# Shaping a minibinder against a Streptomyces DUF3291 protein

The binder covers a patch of a Streptomyces DUF3291 domain-containing protein where a helix bearing hydrophobic side chains and arginines lies beside a strand and loops.

Target: MRQTIVRSPWQPGPRTGTSDGPALVSVTDFTADTFRQSWSVALAGLRLRRTWPVTPGAIGLWLWADPMRRRSGSVSVWTDEERLGEFIGRSDHVQIMRAHRGRGLLRSTAWESERFDMAGAWAHAHRFITEEHS

The first baseline, an 82-residue helical minibinder: HLSEEERAALRERLTTALAHRAFSVLDGALDPYDAWKARAAAAGEEPDGESEEGRRVRRIGKTALTIILTLFALLIWVQANL

Co-folded model of the target and the binder:
């Protein structure tokens, strides 16, 4: 069965640089129990995306969705793991996790890259997103 | 008359364009909604859905949803026919 992954435009963060430096890429994938919960997560993601220009350590972000399968998530790029950890602990992010706890299945992956390559990062994320998981 | 390679390239371009439009429409609808909630919070009140602003926000949201459903229908058509 074909998966149609809808991807947002790239949203730069404050560390979107002119040079290819080290980066940490983080991918999240949430499968909601209902279409209502999938919609709720997508709106939450868009609100977080609005903060990206002022999110410390963020290089950039894509949001993605497969609406027919109630799946959505993000691909975020960071200067280092400490900055990702700070974002995960941010109160708006914690509130989103609490609101959707027990309302679906969350999986994630992350990897470091010595030289950030935008096309390569998406290709790796897309493989994770489309790999079978049930 | 299009080759398989040409069809695949067109499918990719149209899918990308429709996806970007859908994200843009949804993102644009958040501004009036967020402003409405912020104004109520600044006044120490719950947002009033029966106010003129509340009704306007609801209308904007319904319009955005209609556009998004139309874009999704077009995306399905592109995937099925190209």
């Amino acid at each position: 069965m074909r998966q149609t992954i809808v991807r947002s435009p790239w949203q730069p963060g404050p560390r979107t640089g002119t040079s290819d430096g080290p980066a940490l890429v983080s991918v999240t994938d949430f499968t909601a129990d209902t279409f209502r919960q999938s919609w709720s997560v997508a709106l939450a993601g868009l609100r977080l995306r609005r903060t990206w220009p002022v999110t410390p350590g963020a290089i950039g972000l894509w949001l993605w969705a497969d609406p027919m399968r109630r799946r959505s998530g993000s691909v975020s790029v960071w200067t280092d793991e400490e900055r990702l950890g700070e974002f995960i602990g941010r109160s708006d992010h914690v509130q989103i996790m609490r609101a959707h706890r027990g309302r679906g299945l969350l999986r994630s992956t992350a990897w470091e890259s010595e030289r950030f390559d935008m096309a390569g990062a998406w290709a790796h994320a897309h493989r994770f997103i489309t790999e079978e998981h049930s | 008359h299009l080759s398989e390679e040409e069809r695949a390239a067109l499918r990719e371009r149209l899918t990308t364009a429709l996806a970007h439009r859908a994200f843009s429409v949804l993102d644009g609808a958040l501004d009036p909604y967020d402003a409405w909630k912020a104004r109520a919070a600044a006044a120490g009140e719950e947002p009033d859905g029966e106010s003129e602003e509340g009704r306007r926000v609801r209308r904007i949201g319904k319009t955005a949803l209609t556009i998004i459903l139309t874009l999704f229908a077009l995306l399905i058509w592109v995937q099925a026919n190209l």

All structures and changes in binding here are computed, and none has been checked by experiment.

## Aspartate 27 to tyrosine

Can a ring replace binder Asp27, which forms a salt bridge and a backbone hydrogen bond with target Arg50? Predicted affinity decreases sharply. No reliable pose emerges, perhaps because tyrosine is too bulky here.

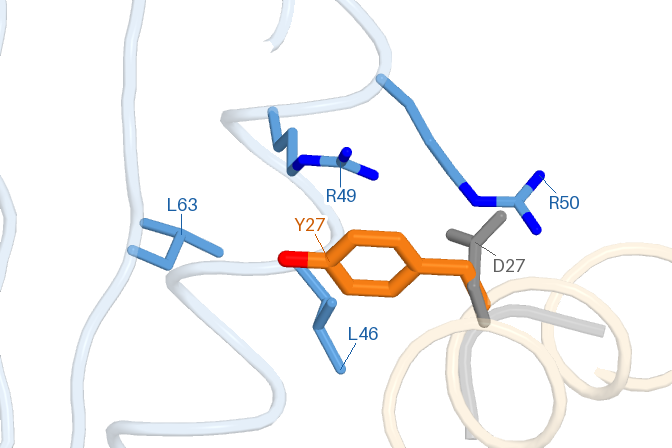
Aspartate 27 (gray) to tyrosine (orange), overlaid on the earlier pose near target Leu46 and Arg50 (blue). Each close-up shows one of several predicted models, with close polar atoms joined by dashes; the text goes by what most predictions agree on, which may be fewer bonds.

## Aspartate 27 to threonine

What about a small polar substitute for the same partner of target Arg50? Threonine is predicted to be very damaging. The binding mode is uncertain; branching near the backbone may suit this helical site poorly.

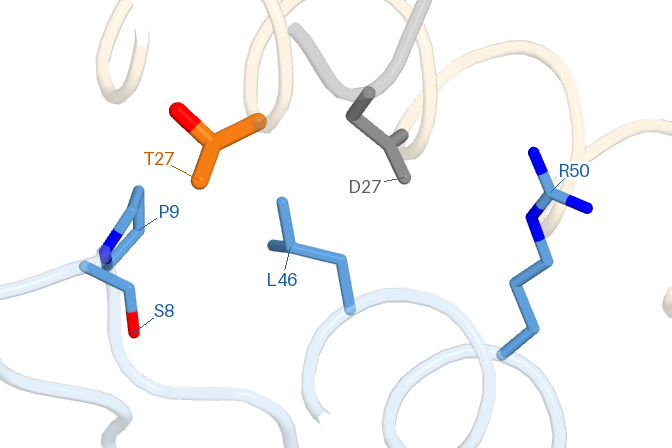
Aspartate 27 to threonine, with target Leu46 and Arg50.

## Leucine 30 to proline

Binder Leu30 rests against target Leu46, so what happens with proline? It is expected to reduce affinity greatly. No dependable complex is modelled, plausibly because proline disrupts the helix and removes leucine's packing.

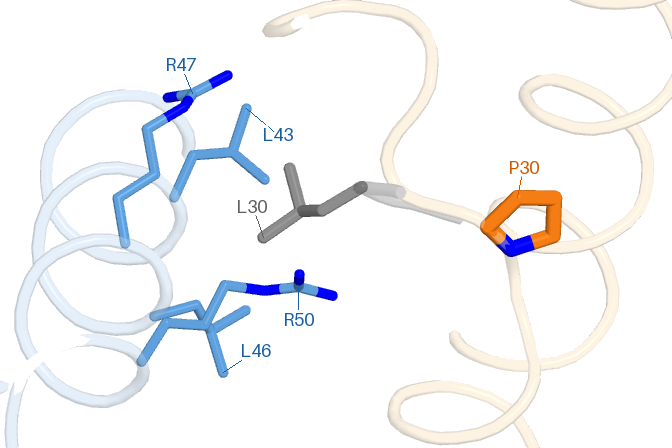
Leucine 30 to proline, overlaid on the earlier pose near target Leu43 and Leu46.

## Aspartate 27 to tryptophan

Could a broad aromatic face replace binder Asp27's pairing with target Arg50? The substitution is predicted to be strongly deleterious. The binder's placement is unresolved, and crowding is again a possible cause.

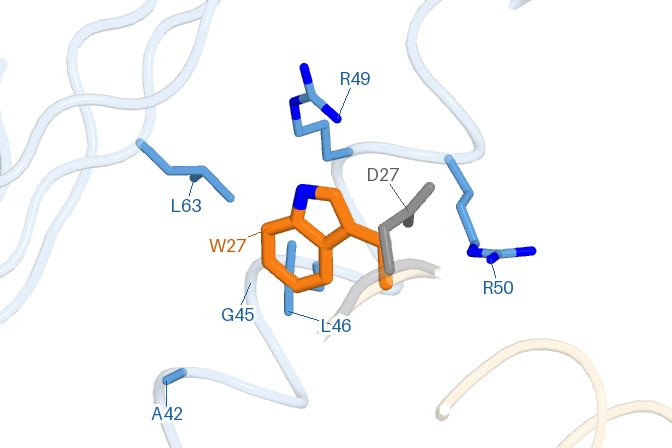
Aspartate 27 to tryptophan, overlaid on the earlier pose near target Leu46, Arg49 and Arg50.

## Leucine 30 to glutamate

With target arginines nearby, can an acid replace binder Leu30 against target Leu46? Predicted affinity falls steeply. There is no trustworthy pose, but burying charge against leucine is probably costly.

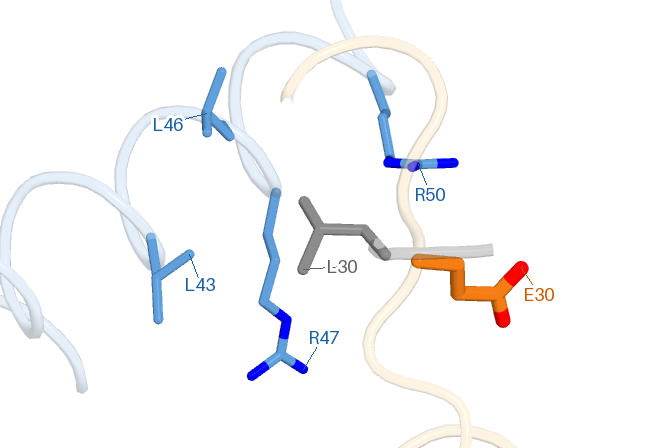
Leucine 30 to glutamate, with target Leu46, Arg47 and Arg50.

## Histidine 20 to phenylalanine

Binder His20 lies against target Ser8 and Pro9; will another ring serve? Phenylalanine is expected to reduce affinity. Its contacts are uncertain, though histidine's polarity may suit this loop better.

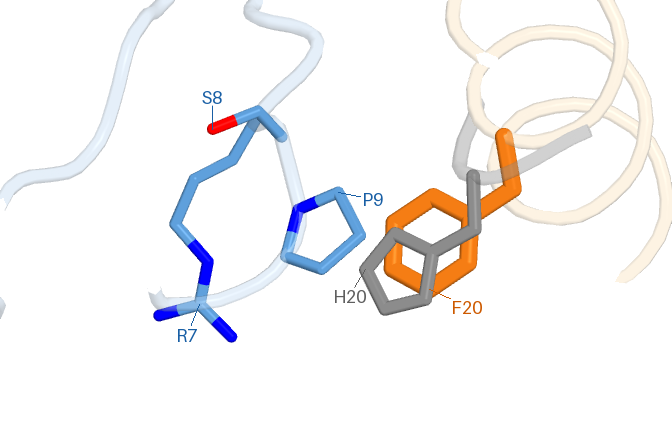
Histidine 20 to phenylalanine, with target Arg7, Ser8 and Pro9.

## Phenylalanine 23 to lysine

What if binder Phe23, touching target Val6, Arg7, Ser8 and Leu63, becomes lysine? This is predicted to be severely damaging. No convincing pose results, probably because a flexible, charged chain fits this partly hydrophobic site badly.

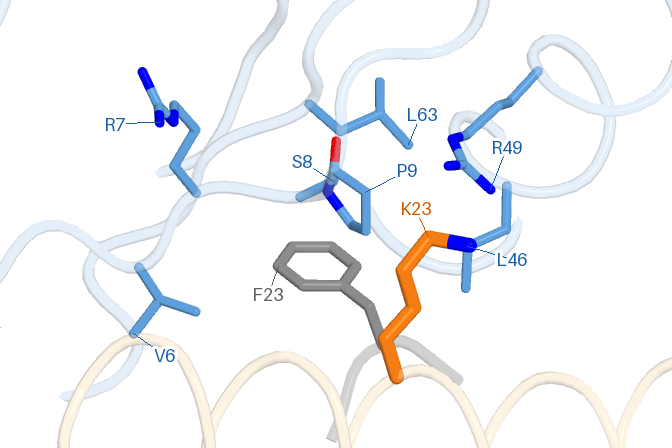
Phenylalanine 23 to lysine, overlaid on the earlier pose near target Val6 and Leu63.

## Phenylalanine 23 to tryptophan

How does a larger ring fare where binder Phe23 meets that same target loop and Leu63? Predicted affinity increases greatly, making this the baseline.

Trp23 hydrogen-bonds to the backbone of target Val6 and contacts Ser8, Ala42, Leu46, Leu63 and Trp64. The indole probably fills the site better while anchoring its NH. Elsewhere, binder Leu30 gains contact with target Leu43, and binder Arg11 no longer sits near the like-charged target Arg2.

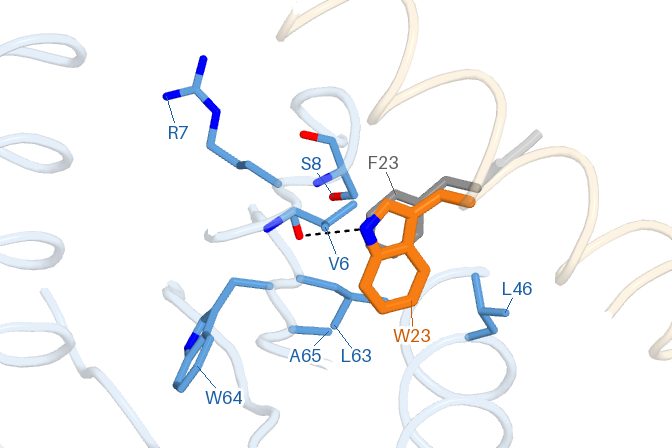
Phenylalanine 23 to tryptophan, with target Val6, Leu46, Leu63 and Trp64.

## Aspartate 34 to tryptophan

Is binder Asp34's salt bridge to target Arg47 worth trading for a ring? The trade is predicted to be deleterious. Trp34 lies against target Leu43, Arg47 and Arg50, which apparently fails to repay the lost charge pairing and some lost packing elsewhere.

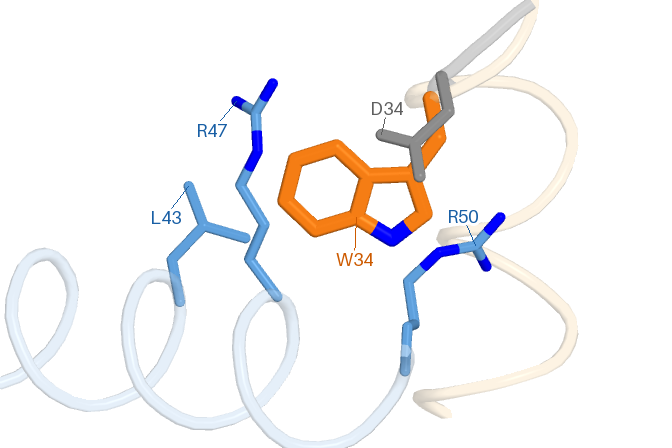
Aspartate 34 to tryptophan, with the old binder overlaid on the new pose near target Leu43, Arg47 and Arg50.

## Phenylalanine 72 to tyrosine

On the binder's second helix, Phe72 touches target Thr4, Val6, Pro67 and Met68. What does adding a hydroxyl do? It is expected to enhance affinity, and Tyr72 joins the baseline. The ring keeps all but the Thr4 contact and adds a hydrogen bond to the Met68 backbone, the likely source of the gain.

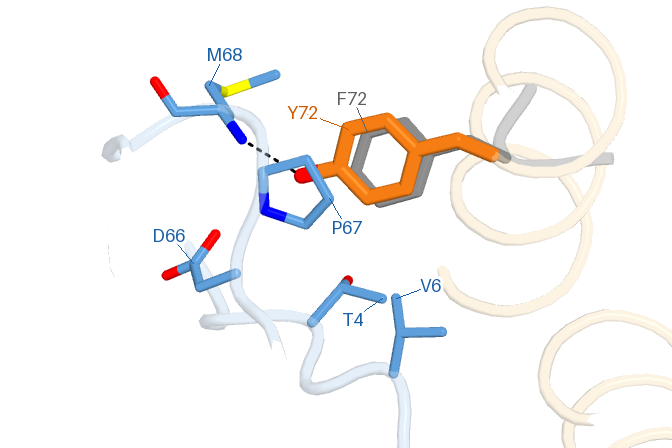
Phenylalanine 72 to tyrosine, with target Val6, Pro67 and Met68.

## Tryptophan 23 to phenylalanine

With Tyr72 present, does the binder need Trp23's broad packing and its bond to target Val6? Predicted affinity decreases on reversal. Phe23 lacks that bond and the contacts with target Ala42, Leu46 and Trp64, supporting the earlier interpretation.

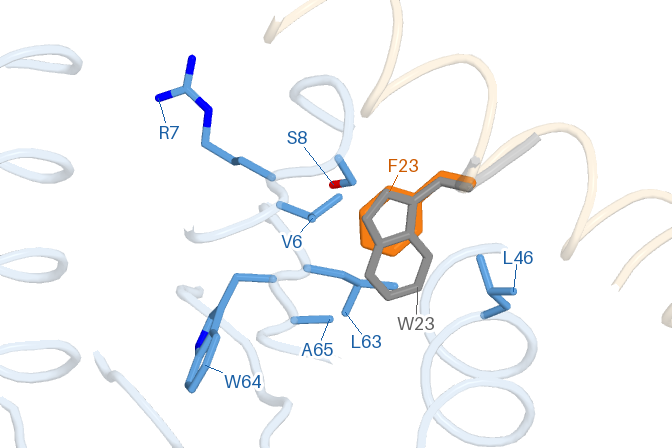
Tryptophan 23 to phenylalanine, with target Val6, Leu46, Leu63 and Trp64.

## Aspartate 31 to methionine

Binder Asp31 forms a salt bridge with target Arg50; what follows if methionine takes its place? The substitution is predicted to be advantageous and enters the baseline. Met31 only grazes Arg50, but binder Asp34 now pairs with that arginine. Thinning a cluster of acids may let the remaining ones pair better.

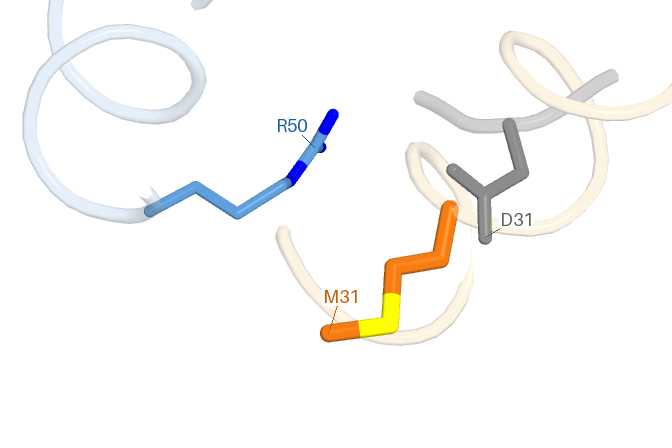
Aspartate 31 to methionine, with target Arg50.

## Isoleucine 76 to valine

Does shortening binder Ile76, which brushes target Thr4 and Met68, matter? This round is predicted to be neutral, so the baseline stands. Val76 makes no lasting contact, suggesting a peripheral position. Binder Tyr72 also loses its hydrogen bond, a caution against crediting that bond too heavily.

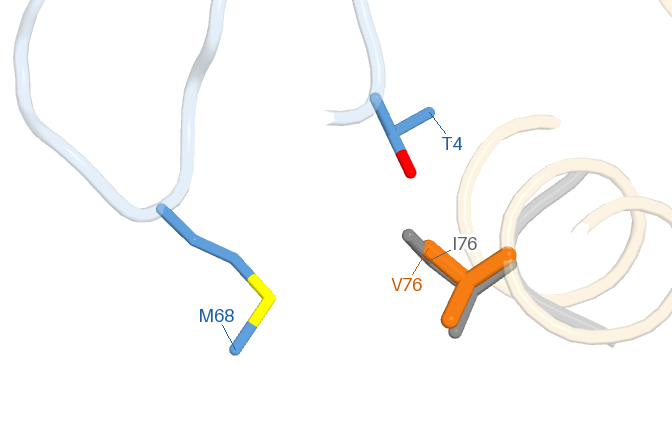
Isoleucine 76 to valine, with target Thr4 and Met68.

## Aspartate 27 to asparagine

Binder Asp27 now touches target Leu46 and pairs with Arg50. Can an amide stand in? Asparagine is predicted to be tolerated, with affinity about level, and the baseline keeps aspartate. Asn27 retains the Leu46 contact without the salt bridge, suggesting that shape matters more than charge, at least in this background.

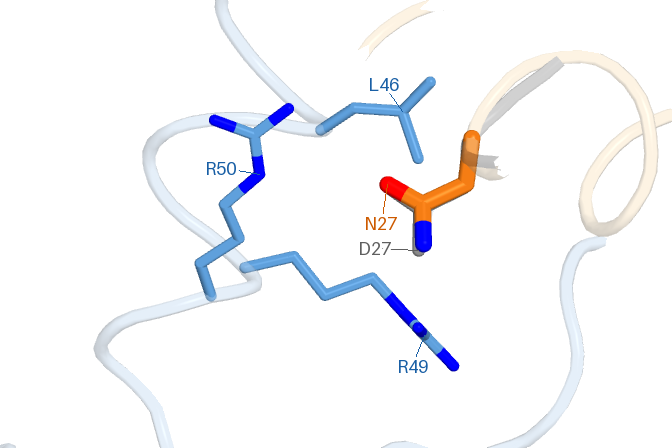
Aspartate 27 to asparagine, with target Leu46, Arg49 and Arg50.

## Aspartate 34 to methionine

How does methionine do in place of binder Asp34, now bridging target Arg47 and Arg50? It is expected to reduce affinity. Met34 meets target Trp39 and Leu43 instead, and binder Leu30 trades its usual partners for Trp39. The acid may help hold the helix in register.

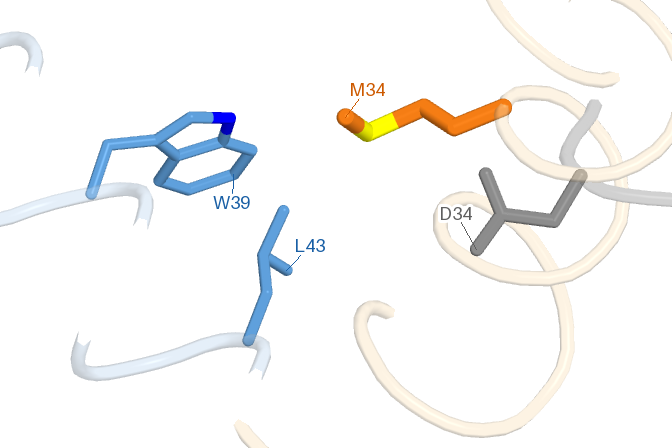
Aspartate 34 to methionine, with the old binder overlaid on the new pose near target Trp39 and Leu43.

## Tyrosine 33 to aspartate

Binder Tyr33 only skims target Arg47, so what would an acid do there? Predicted affinity drops a long way. Asp33 finds no steady partner, while binder Asp34 loses target Arg50 and binder Leu30 loses target Arg47. Repulsion between neighboring acids may contribute, but the contacts hardly explain so large an effect.

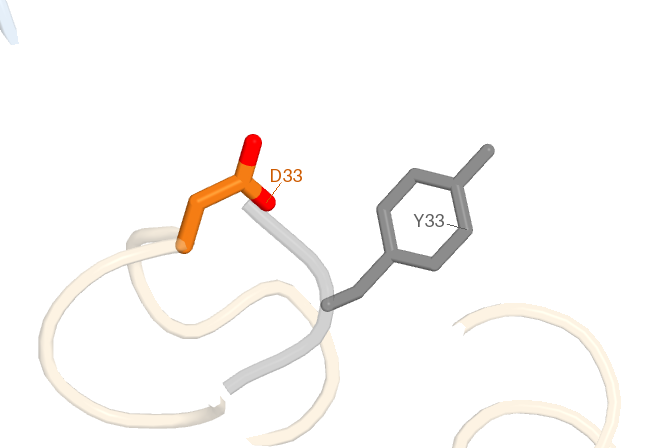
Tyrosine 33 to aspartate, with the old binder overlaid on the new pose and no target residue near enough to draw.

## Isoleucine 67 to valine

What comes of trimming binder Ile67, which has no persistent target contact? Predicted affinity is essentially unchanged, and the baseline stays. Val67 likewise stays clear of the target, which probably explains the indifference.

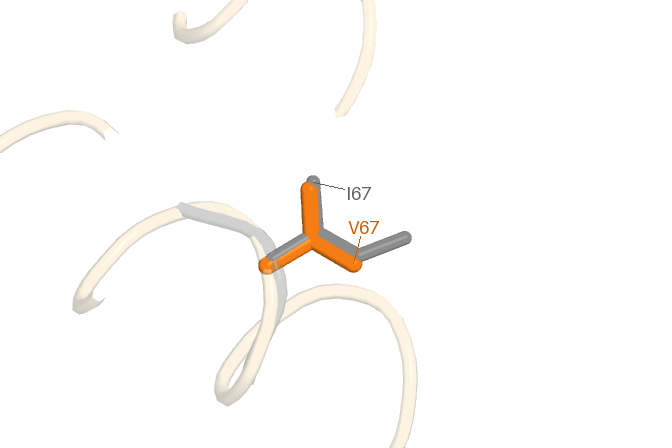
Isoleucine 67 to valine, with no target residue near enough to draw.

## What this target wants

The best design carries phenylalanine 23 to tryptophan, phenylalanine 72 to tyrosine and aspartate 31 to methionine. Its interface is confidently modelled, and its predicted affinity is far above that of the start.

Final sequence: HLSEEERAALRERLTTALAHRAWSVLDGALMPYDAWKARAAAAGEEPDGESEEGRRVRRIGKTALTIILTLYALLIWVQANL

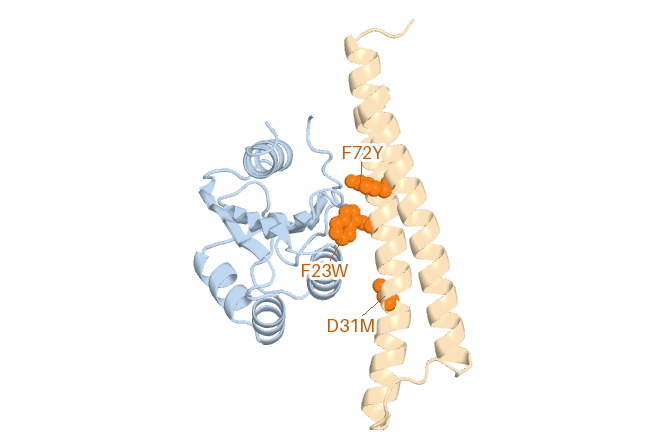
The final complex, with the target pale blue, the binder pale orange and the substituted side chains as orange spheres.

The predictions favor tryptophan at binder position 23, reaching target Leu46, Leu63 and Trp64 while bonding to the Val6 backbone. They favor histidine at 20 and tyrosine at 72 against the target's loops. Binder Leu26, never varied, and Leu30 supply hydrophobic contact with the target's helix. Near the target's arginines, the binder does best with aspartate or asparagine at 27, aspartate at 34, and methionine rather than aspartate at 31. Positions 67 and 76 accept valine.

The predictions argue against lysine at 23, phenylalanine at 20, large rings or threonine at 27, proline or glutamate at 30, aspartate at 33, and hydrophobic replacements at 34. On this surface, nearby arginines appear to reward an acid only when it is well placed.